Interviewer: The target is a bacterial thioredoxin-like fold domain-containing protein: MKIQILGAGCPKCKQLEAHAREAVATKGVEAKIEKVTDIDEIMEMGVMMTPALVIDGEVKSVGKVLTPDQIAAQL

The starting antibody Fv, numbered sequentially along each chain, is: VH: QVQLVQSGAEVKKPGASVKVSCKAFGYTFLNYYIHWVRQAPGQGLEWVGWIFPSRDTTRYAQKFQGRVTMTRDTSISTAYMELSRLRSDDTAVYYCARSDFFSPKGFDSWGQGTMVTVSS VL: DIQMTQSPSSVSASVGDRVTIACQASQYILDVLNWYQQRPGKAPQLLIYAADELQSGVPSRFSGSGSGTDFTLTINSLQPEDFATYYCQQTLKEPLTFGGGTKLEIK

Predicted starting complex, target first:
Amino acid sequence: MKIQILGAGCPKCKQLEAHAREAVATKGVEAKIEKVTDIDEIMEMGVMMTPALVIDGEVKSVGKVLTPDQIAAQL
Amino acid sequence: QVQLVQSGAEVKKPGASVKVSCKAFGYTFLNYYIHWVRQAPGQGLEWVGWIFPSRDTTRYAQKFQGRVTMTRDTSISTAYMELSRLRSDDTAVYYCARSDFFSPKGFDSWGQGTMVTVSS
Amino acid sequence: DIQMTQSPSSVSASVGDRVTIACQASQYILDVLNWYQQRPGKAPQLLIYAADELQSGVPSRFSGSGSGTDFTLTINSLQPEDFATYYCQQTLKEPLTFGGGTKLEIK
Repeated sequence: MKIQILGAGCPKCKQLEAHAREAVATKGVEAKIEKVTDIDEIMEMGVMMTPALVIDGEVKSVGKVLTPDQIAAQL
Repeated sequence: QVQLVQSGAEVKKPGASVKVSCKAFGYTFLNYYIHWVRQAPGQGLEWVGWIFPSRDTTRYAQKFQGRVTMTRDTSISTAYMELSRLRSDDTAVYYCARSDFFSPKGFDSWGQGTMVTVSS
Repeated sequence: DIQMTQSPSSVSASVGDRVTIACQASQYILDVLNWYQQRPGKAPQLLIYAADELQSGVPSRFSGSGSGTDFTLTINSLQPEDFATYYCQQTLKEPLTFGGGTKLEIK
């Protein structure tokens, strides 16, 4: 399972990453969490707004910070 | 105060090109998308494409690919849309609008619109 | 492409009425749905973003709801200035697409 946090390192982006790490830990799933911070790469993924959460290539949220529970429901 | 100011109305013949300008005021031009949206008389809104000024990156709706070019001049905070090989069904009001990549909201500021009339 | 279907296409109502406008997406769009008001001869103005977030300066009689594919704009206690055309828009995937519009007319 691959989880990508898209954003240029803003406070919301950092918070979303922390919530994703918490959700993975709580759910006990095996996941690779990576950050995508290059604006051109983010746009090539078809994402127009940050922060964004992408799980296995599927966009799960844009422009908001999901709670750990909300993210866990997507795992 | 955020404002987008567009160039004046244009009357063109079929086959010509038109270039519409959109000058930005009151915000950091480089950090916002500029979208172009058109509205034919009595019709709804149609997205043409966007430019992201800081990276000179563009994306166009497929129906305009090959006929539209979006550019910008960062020194005067101005975006441009050029539409070529005009035909009568390109008659519309063309709007520019901005959106924020970093704090996503909708198109929160719009230009006043530029009427482009294509008639034979 | 994601098609946005608005209903009704027009509605007649009186000052003080409650009006509900529906918008349906042909694909799941999360909550990435905006609402605009366009008065005759004017550019559109943003009312609602992210399905239910009220834009700064927009009166609280406007509200939005929904997620996924089904969205609603509600106007409580219509005012004379609310007679306009309303558009929904998805901005999740390109091409960005608008609904066909709902014209709100005074009865």

Designer: Every structure and binding outcome here is computed, not measured.

Interviewer: Gain, loss or no change from VH Thr57→Leu/Phe102→Tyr?

Designer: A predicted gain, making this the incumbent. VH Leu57 only grazes target Asp40 and Met43, as threonine does, and VH Tyr102 keeps an aromatic ring against target Ile39. VH Phe101 adds contact with target Met49, but neither mutation clearly explains the gain.

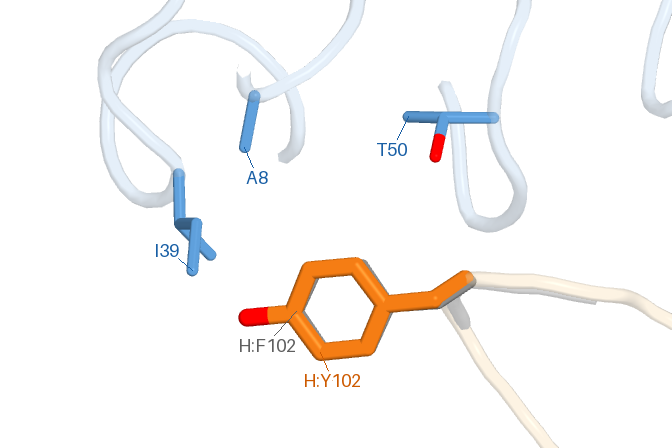
VH Phe102→Tyr, with the old side chain gray, the new one orange, and target Ala8, Ile39 and Thr50 blue. Only one of the repeated predictions is pictured each time, with dashes for its possible hydrogen bonds; some don't hold up in repeat predictions, and the text doesn't count them.

Interviewer: Is VH Tyr102→Val/VL Leu92→His worth making?

Designer: Probably not; binding is predicted to fall sharply. No reliable pose emerges. The original residues rest on target Ile39 and Val62 respectively, so a smaller valine and a more polar histidine may cover those hydrophobic spots poorly.

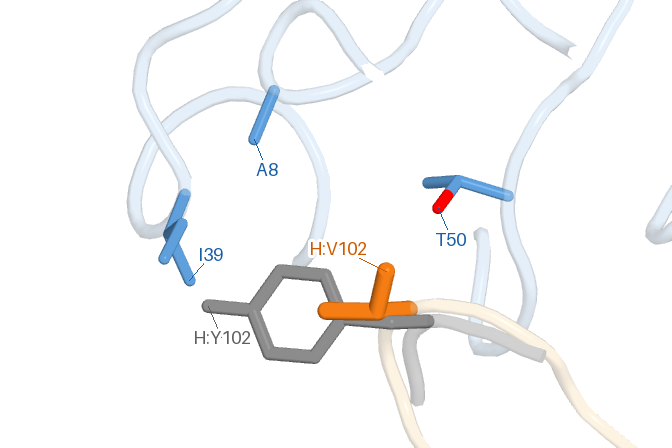
VH Tyr102→Val beside target Ala8, Ile39 and Thr50.

Interviewer: After VH Tyr33→Phe/VL Leu30→Trp, does the antibody bind more or less avidly?

Designer: Less avidly, by prediction. VH Phe33 still meets target Met43 and Met48 but lacks the hydroxyl that bonds to the Met48 backbone. VL Leu30 lies against target Lys60 and Ser61; tryptophan bonds to the Lys60 backbone and reaches Lys64, Leu66 and Gln70. Meanwhile, VH Phe101 loses target Ile39 and its backbone bond to Thr50. The wider reach apparently cannot repay the losses.

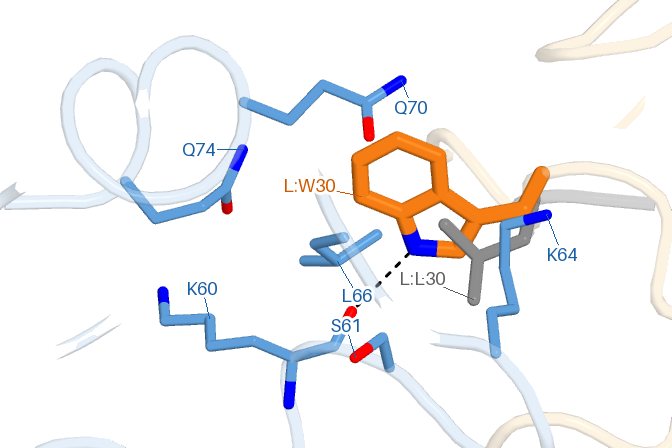
VL Leu30→Trp near target Lys60, Ser61, Lys64, Leu66 and Gln70, with the old binder laid onto the new pose.

Interviewer: With VH Arg59→Ser/VL Asp31→Asn, would it hold on more firmly?

Designer: No, far less firmly in the model. Serine loses VH Arg59's hydrogen bond to the target Met43 backbone, and neutral asparagine loses VL Asp31's salt bridge to target Lys64. VL Asp52 picks up that lysine, seemingly without compensating.

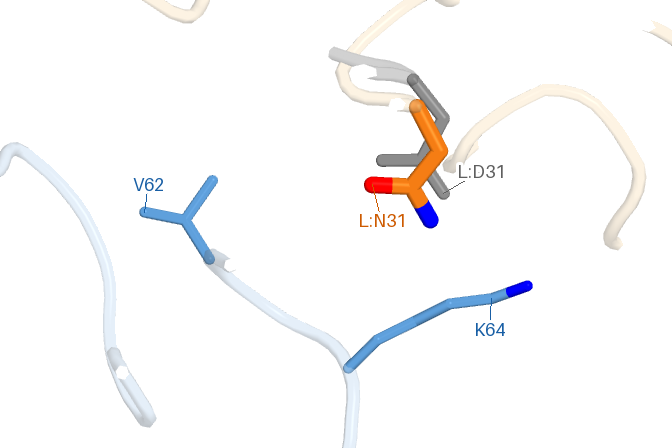
VL Asp31→Asn with target Val62 and Lys64.

Interviewer: Does VH Arg55→Tyr/Pro104→Leu bring a gain, a loss or no change?

Designer: A computed gain, and both mutations join the incumbent. VH position 55 trades a salt bridge with target Asp40 for packing against Ile39. VH Leu104 keeps proline's contacts with target Met49 and Gly63 and adds Val62. The new hydrophobic contacts may outweigh the bridge and some packing lost by VH Phe52 and Phe101.

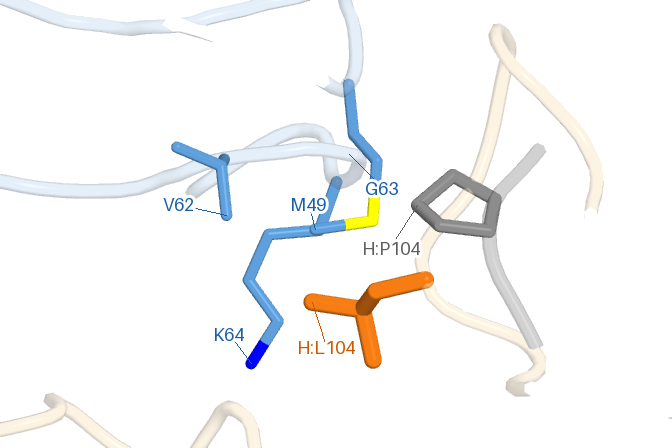
VH Pro104→Leu near target Met49, Val62, Gly63 and Lys64, with the old binder laid onto the new pose.

Interviewer: What about VH Tyr33→Glu/VL Asp31→Gln? Worth it?

Designer: Probably not; a large drop is predicted. The variant has no dependable pose. It gives up the ring against target Met43 and Met48 and the charge paired with Lys64, and either could matter.

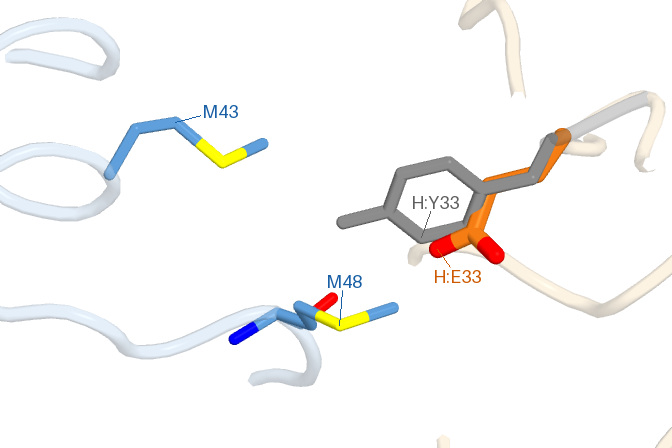
VH Tyr33→Glu by target Met43 and Met48, with the variant laid onto the earlier pose.

Interviewer: Is binding more or less avid after VH Trp50→Ile/Phe101→Leu?

Designer: Much less avid, the prediction suggests, with the pose unresolved. In the incumbent, VH Trp50 touches target Met43, while VH Phe101 spans target Ile39, Met43, Met48 and Thr50. Smaller aliphatic side chains probably cannot fill the space these rings occupy.

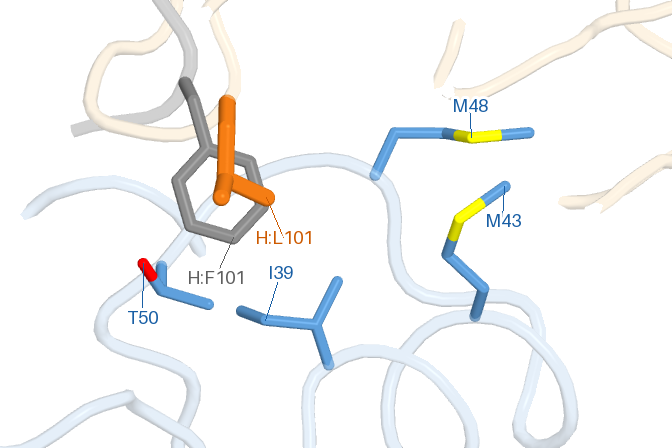
VH Phe101→Leu among target Ile39, Met43, Met48 and Thr50.

Interviewer: Would VH Tyr32→Glu/VL Thr91→Val give a firmer hold?

Designer: No, a far weaker one is expected. VH position 32 has no stable target contact either way. VL Thr91 skims target Met48 and Met49, whereas valine settles against Met49, and packing increases elsewhere too. The contacts don't explain this loss.

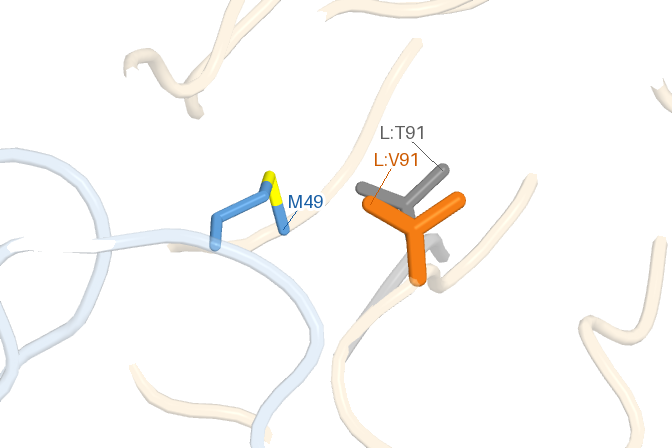
VL Thr91→Val next to target Met49.

Interviewer: Gain, loss or no change from VH Phe52→Leu/VL Leu96→Asp?

Designer: A large predicted loss. VL Leu96 sits against target Met48, which aspartate hardly reaches, and a charge probably suits that greasy neighbor poorly. VH position 52 shifts from brushing target Ile39 to brushing Met43, and VH Leu104 loses target Val62.

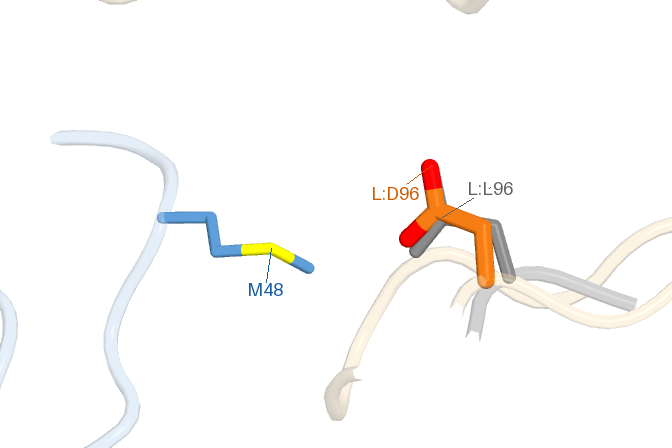
VL Leu96→Asp beside target Met48.

Interviewer: Is VH Tyr33→Leu/Ser103→Thr a step worth taking?

Designer: Probably not; modelled binding falls steeply, leaving no trustworthy pose. Leucine cannot supply VH Tyr33's ring or its hydrogen bond to target Met48. VH Ser103 lightly touches target Lys12, Met49, Thr50 and Gly63, where a branched threonine might crowd.

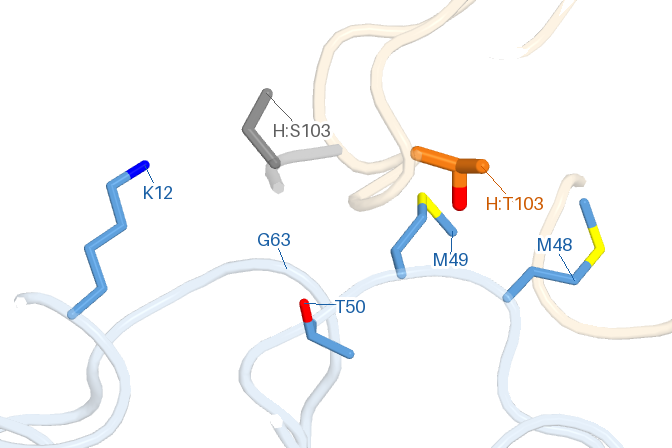
VH Ser103→Thr near target Lys12, Met48, Met49, Thr50 and Gly63, with the variant laid onto the earlier pose.

Interviewer: After VH Ser103→Arg/VL Val32→Asp, does it bind more or less avidly?

Designer: Far less avidly, by prediction. With no credible pose, I can only infer why. Arginine brings bulk and positive charge near target Lys12, while aspartate puts a charge where valine skirts hydrophobic target Met49 and Val62.

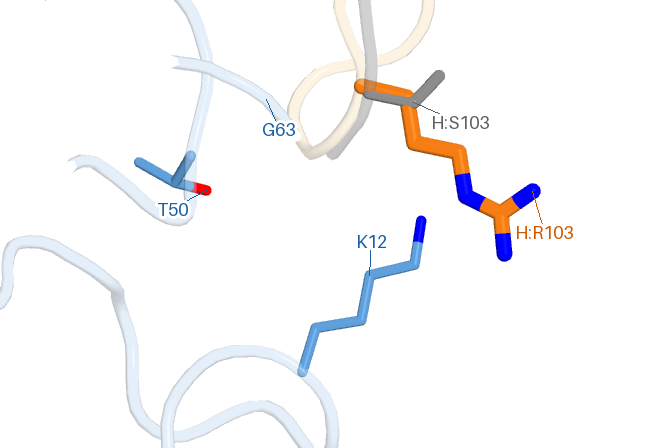
VH Ser103→Arg near target Lys12, Thr50 and Gly63, with the variant laid onto the earlier pose.

Interviewer: Would it grip more firmly with VH Tyr102→Asp/Leu104→Pro?

Designer: No, much less firmly in the model. VH position 102 exchanges its backbone hydrogen bond to target Lys12 for a bond to Thr50. The restored proline touches only target Gly63, giving up leucine's packing with Met49 and Val62. Either change could loosen this loop's fit.

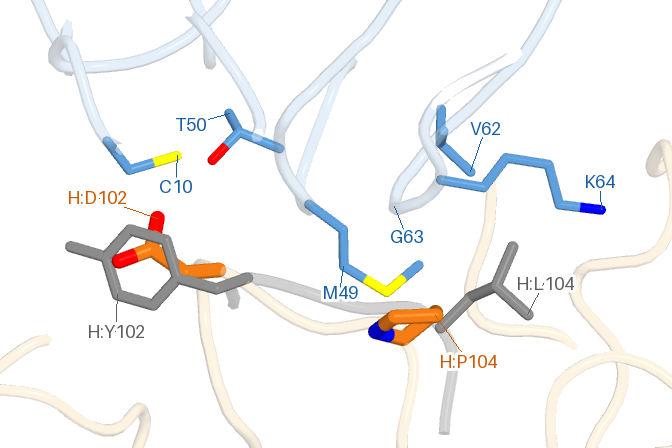
VH Tyr102→Asp/Leu104→Pro with target Met49, Thr50, Val62 and Gly63.

Interviewer: And VH Pro53→Ile/Tyr102→Asp: gain, loss or no change?

Designer: Essentially no change is predicted, so the incumbent stays. Neither residue at VH position 53 steadily touches the target. VH Asp102 now keeps the backbone bond to target Lys12 while also bonding to Thr50. Aspartate thus seems tolerable, which points to VH Pro104, or the combination, in the previous step's loss.

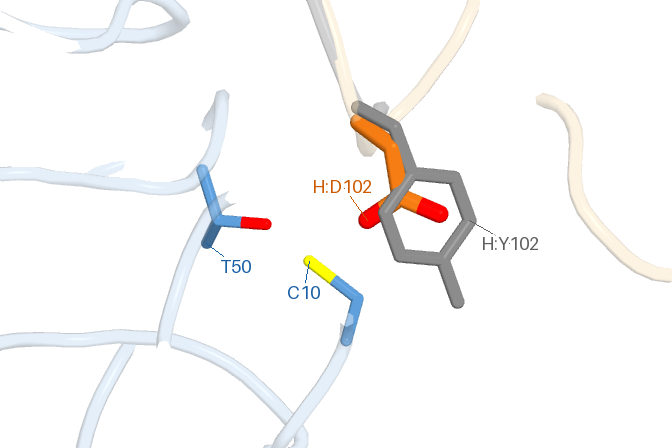
VH Tyr102→Asp beside target Cys10 and Thr50.

Interviewer: Would VH Phe52→Leu/VL Leu96→Tyr be worthwhile?

Designer: Probably not; expected binding is far weaker, and the pose is uncertain. Tyrosine may be too bulky for leucine's place against target Met48. However, both VL Leu96 replacements come with VH Phe52→Leu, so losing that ring could also matter, though it only grazes target Ile39.

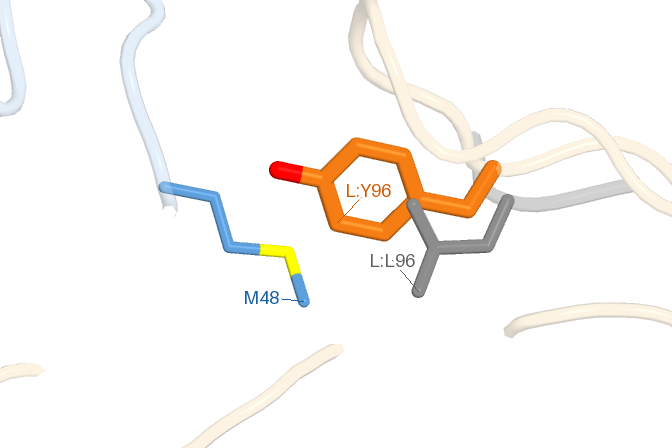
VL Leu96→Tyr next to target Met48.

Interviewer: After VH Leu104→Asp/VL Glu94→Leu, is binding more or less avid?

Designer: More avid, the prediction says, and this becomes the incumbent. VH Asp104 gives up target Met49 and Val62 but forms a backbone-to-backbone hydrogen bond with Gly63 and a salt bridge with Lys64. VL Leu94 meets target Met48 as glutamate does, probably with a better hydrophobic match. Either mutation may help, although VH Phe101 loses target Met43.

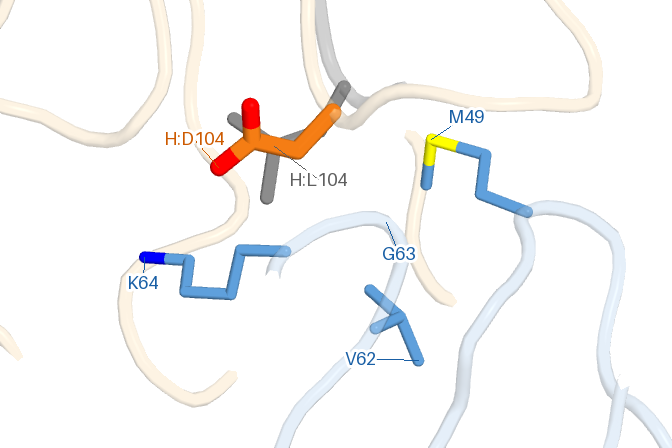
VH Leu104→Asp with target Met49, Val62, Gly63 and Lys64.

Interviewer: Which design is best overall?

Designer: The one carrying VH Arg55→Tyr/Thr57→Leu/Phe102→Tyr/Pro104→Asp and VL Glu94→Leu. It has a confidently modelled interface and is predicted to bind far better than the start: VH: QVQLVQSGAEVKKPGASVKVSCKAFGYTFLNYYIHWVRQAPGQGLEWVGWIFPSYDLTRYAQKFQGRVTMTRDTSISTAYMELSRLRSDDTAVYYCARSDFYSDKGFDSWGQGTMVTVSS VL: DIQMTQSPSSVSASVGDRVTIACQASQYILDVLNWYQQRPGKAPQLLIYAADELQSGVPSRFSGSGSGTDFTLTINSLQPEDFATYYCQQTLKLPLTFGGGTKLEIK

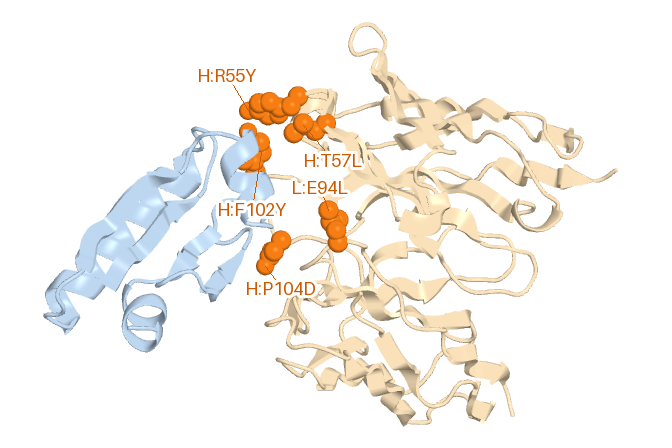
The final complex, with the target pale blue, the binder pale orange and side chains that differ from the start as orange spheres.

Interviewer: What does this target want from a binder?

Designer: The predictions favor hydrophobic cover over target Ile39, Met43 and Met48, supplied by aromatic VH Tyr33, Trp50, Tyr55 and Phe101 and by leucines at VH 57, VL 94 and VL 96. VL Val32 and Leu92 similarly cover target Val62.

They also favor aspartates at VH 104 and VL 31 to pair with target Lys64. Hydrogen bonds complete the fit: the VH Tyr33 hydroxyl reaches the target Met48 backbone, and the backbones of VH 101, 102 and 104 meet target Thr50, Lys12 and Gly63 respectively.

Because the mutations come in pairs, individual lessons remain inferences. Still, the predictions argue against replacing VH Tyr33, shrinking the rings at VH 50, 52 and 101, enlarging VH Ser103, neutralizing VL Asp31, or putting charge at VL 32 or 96, beside the target's hydrophobic patches.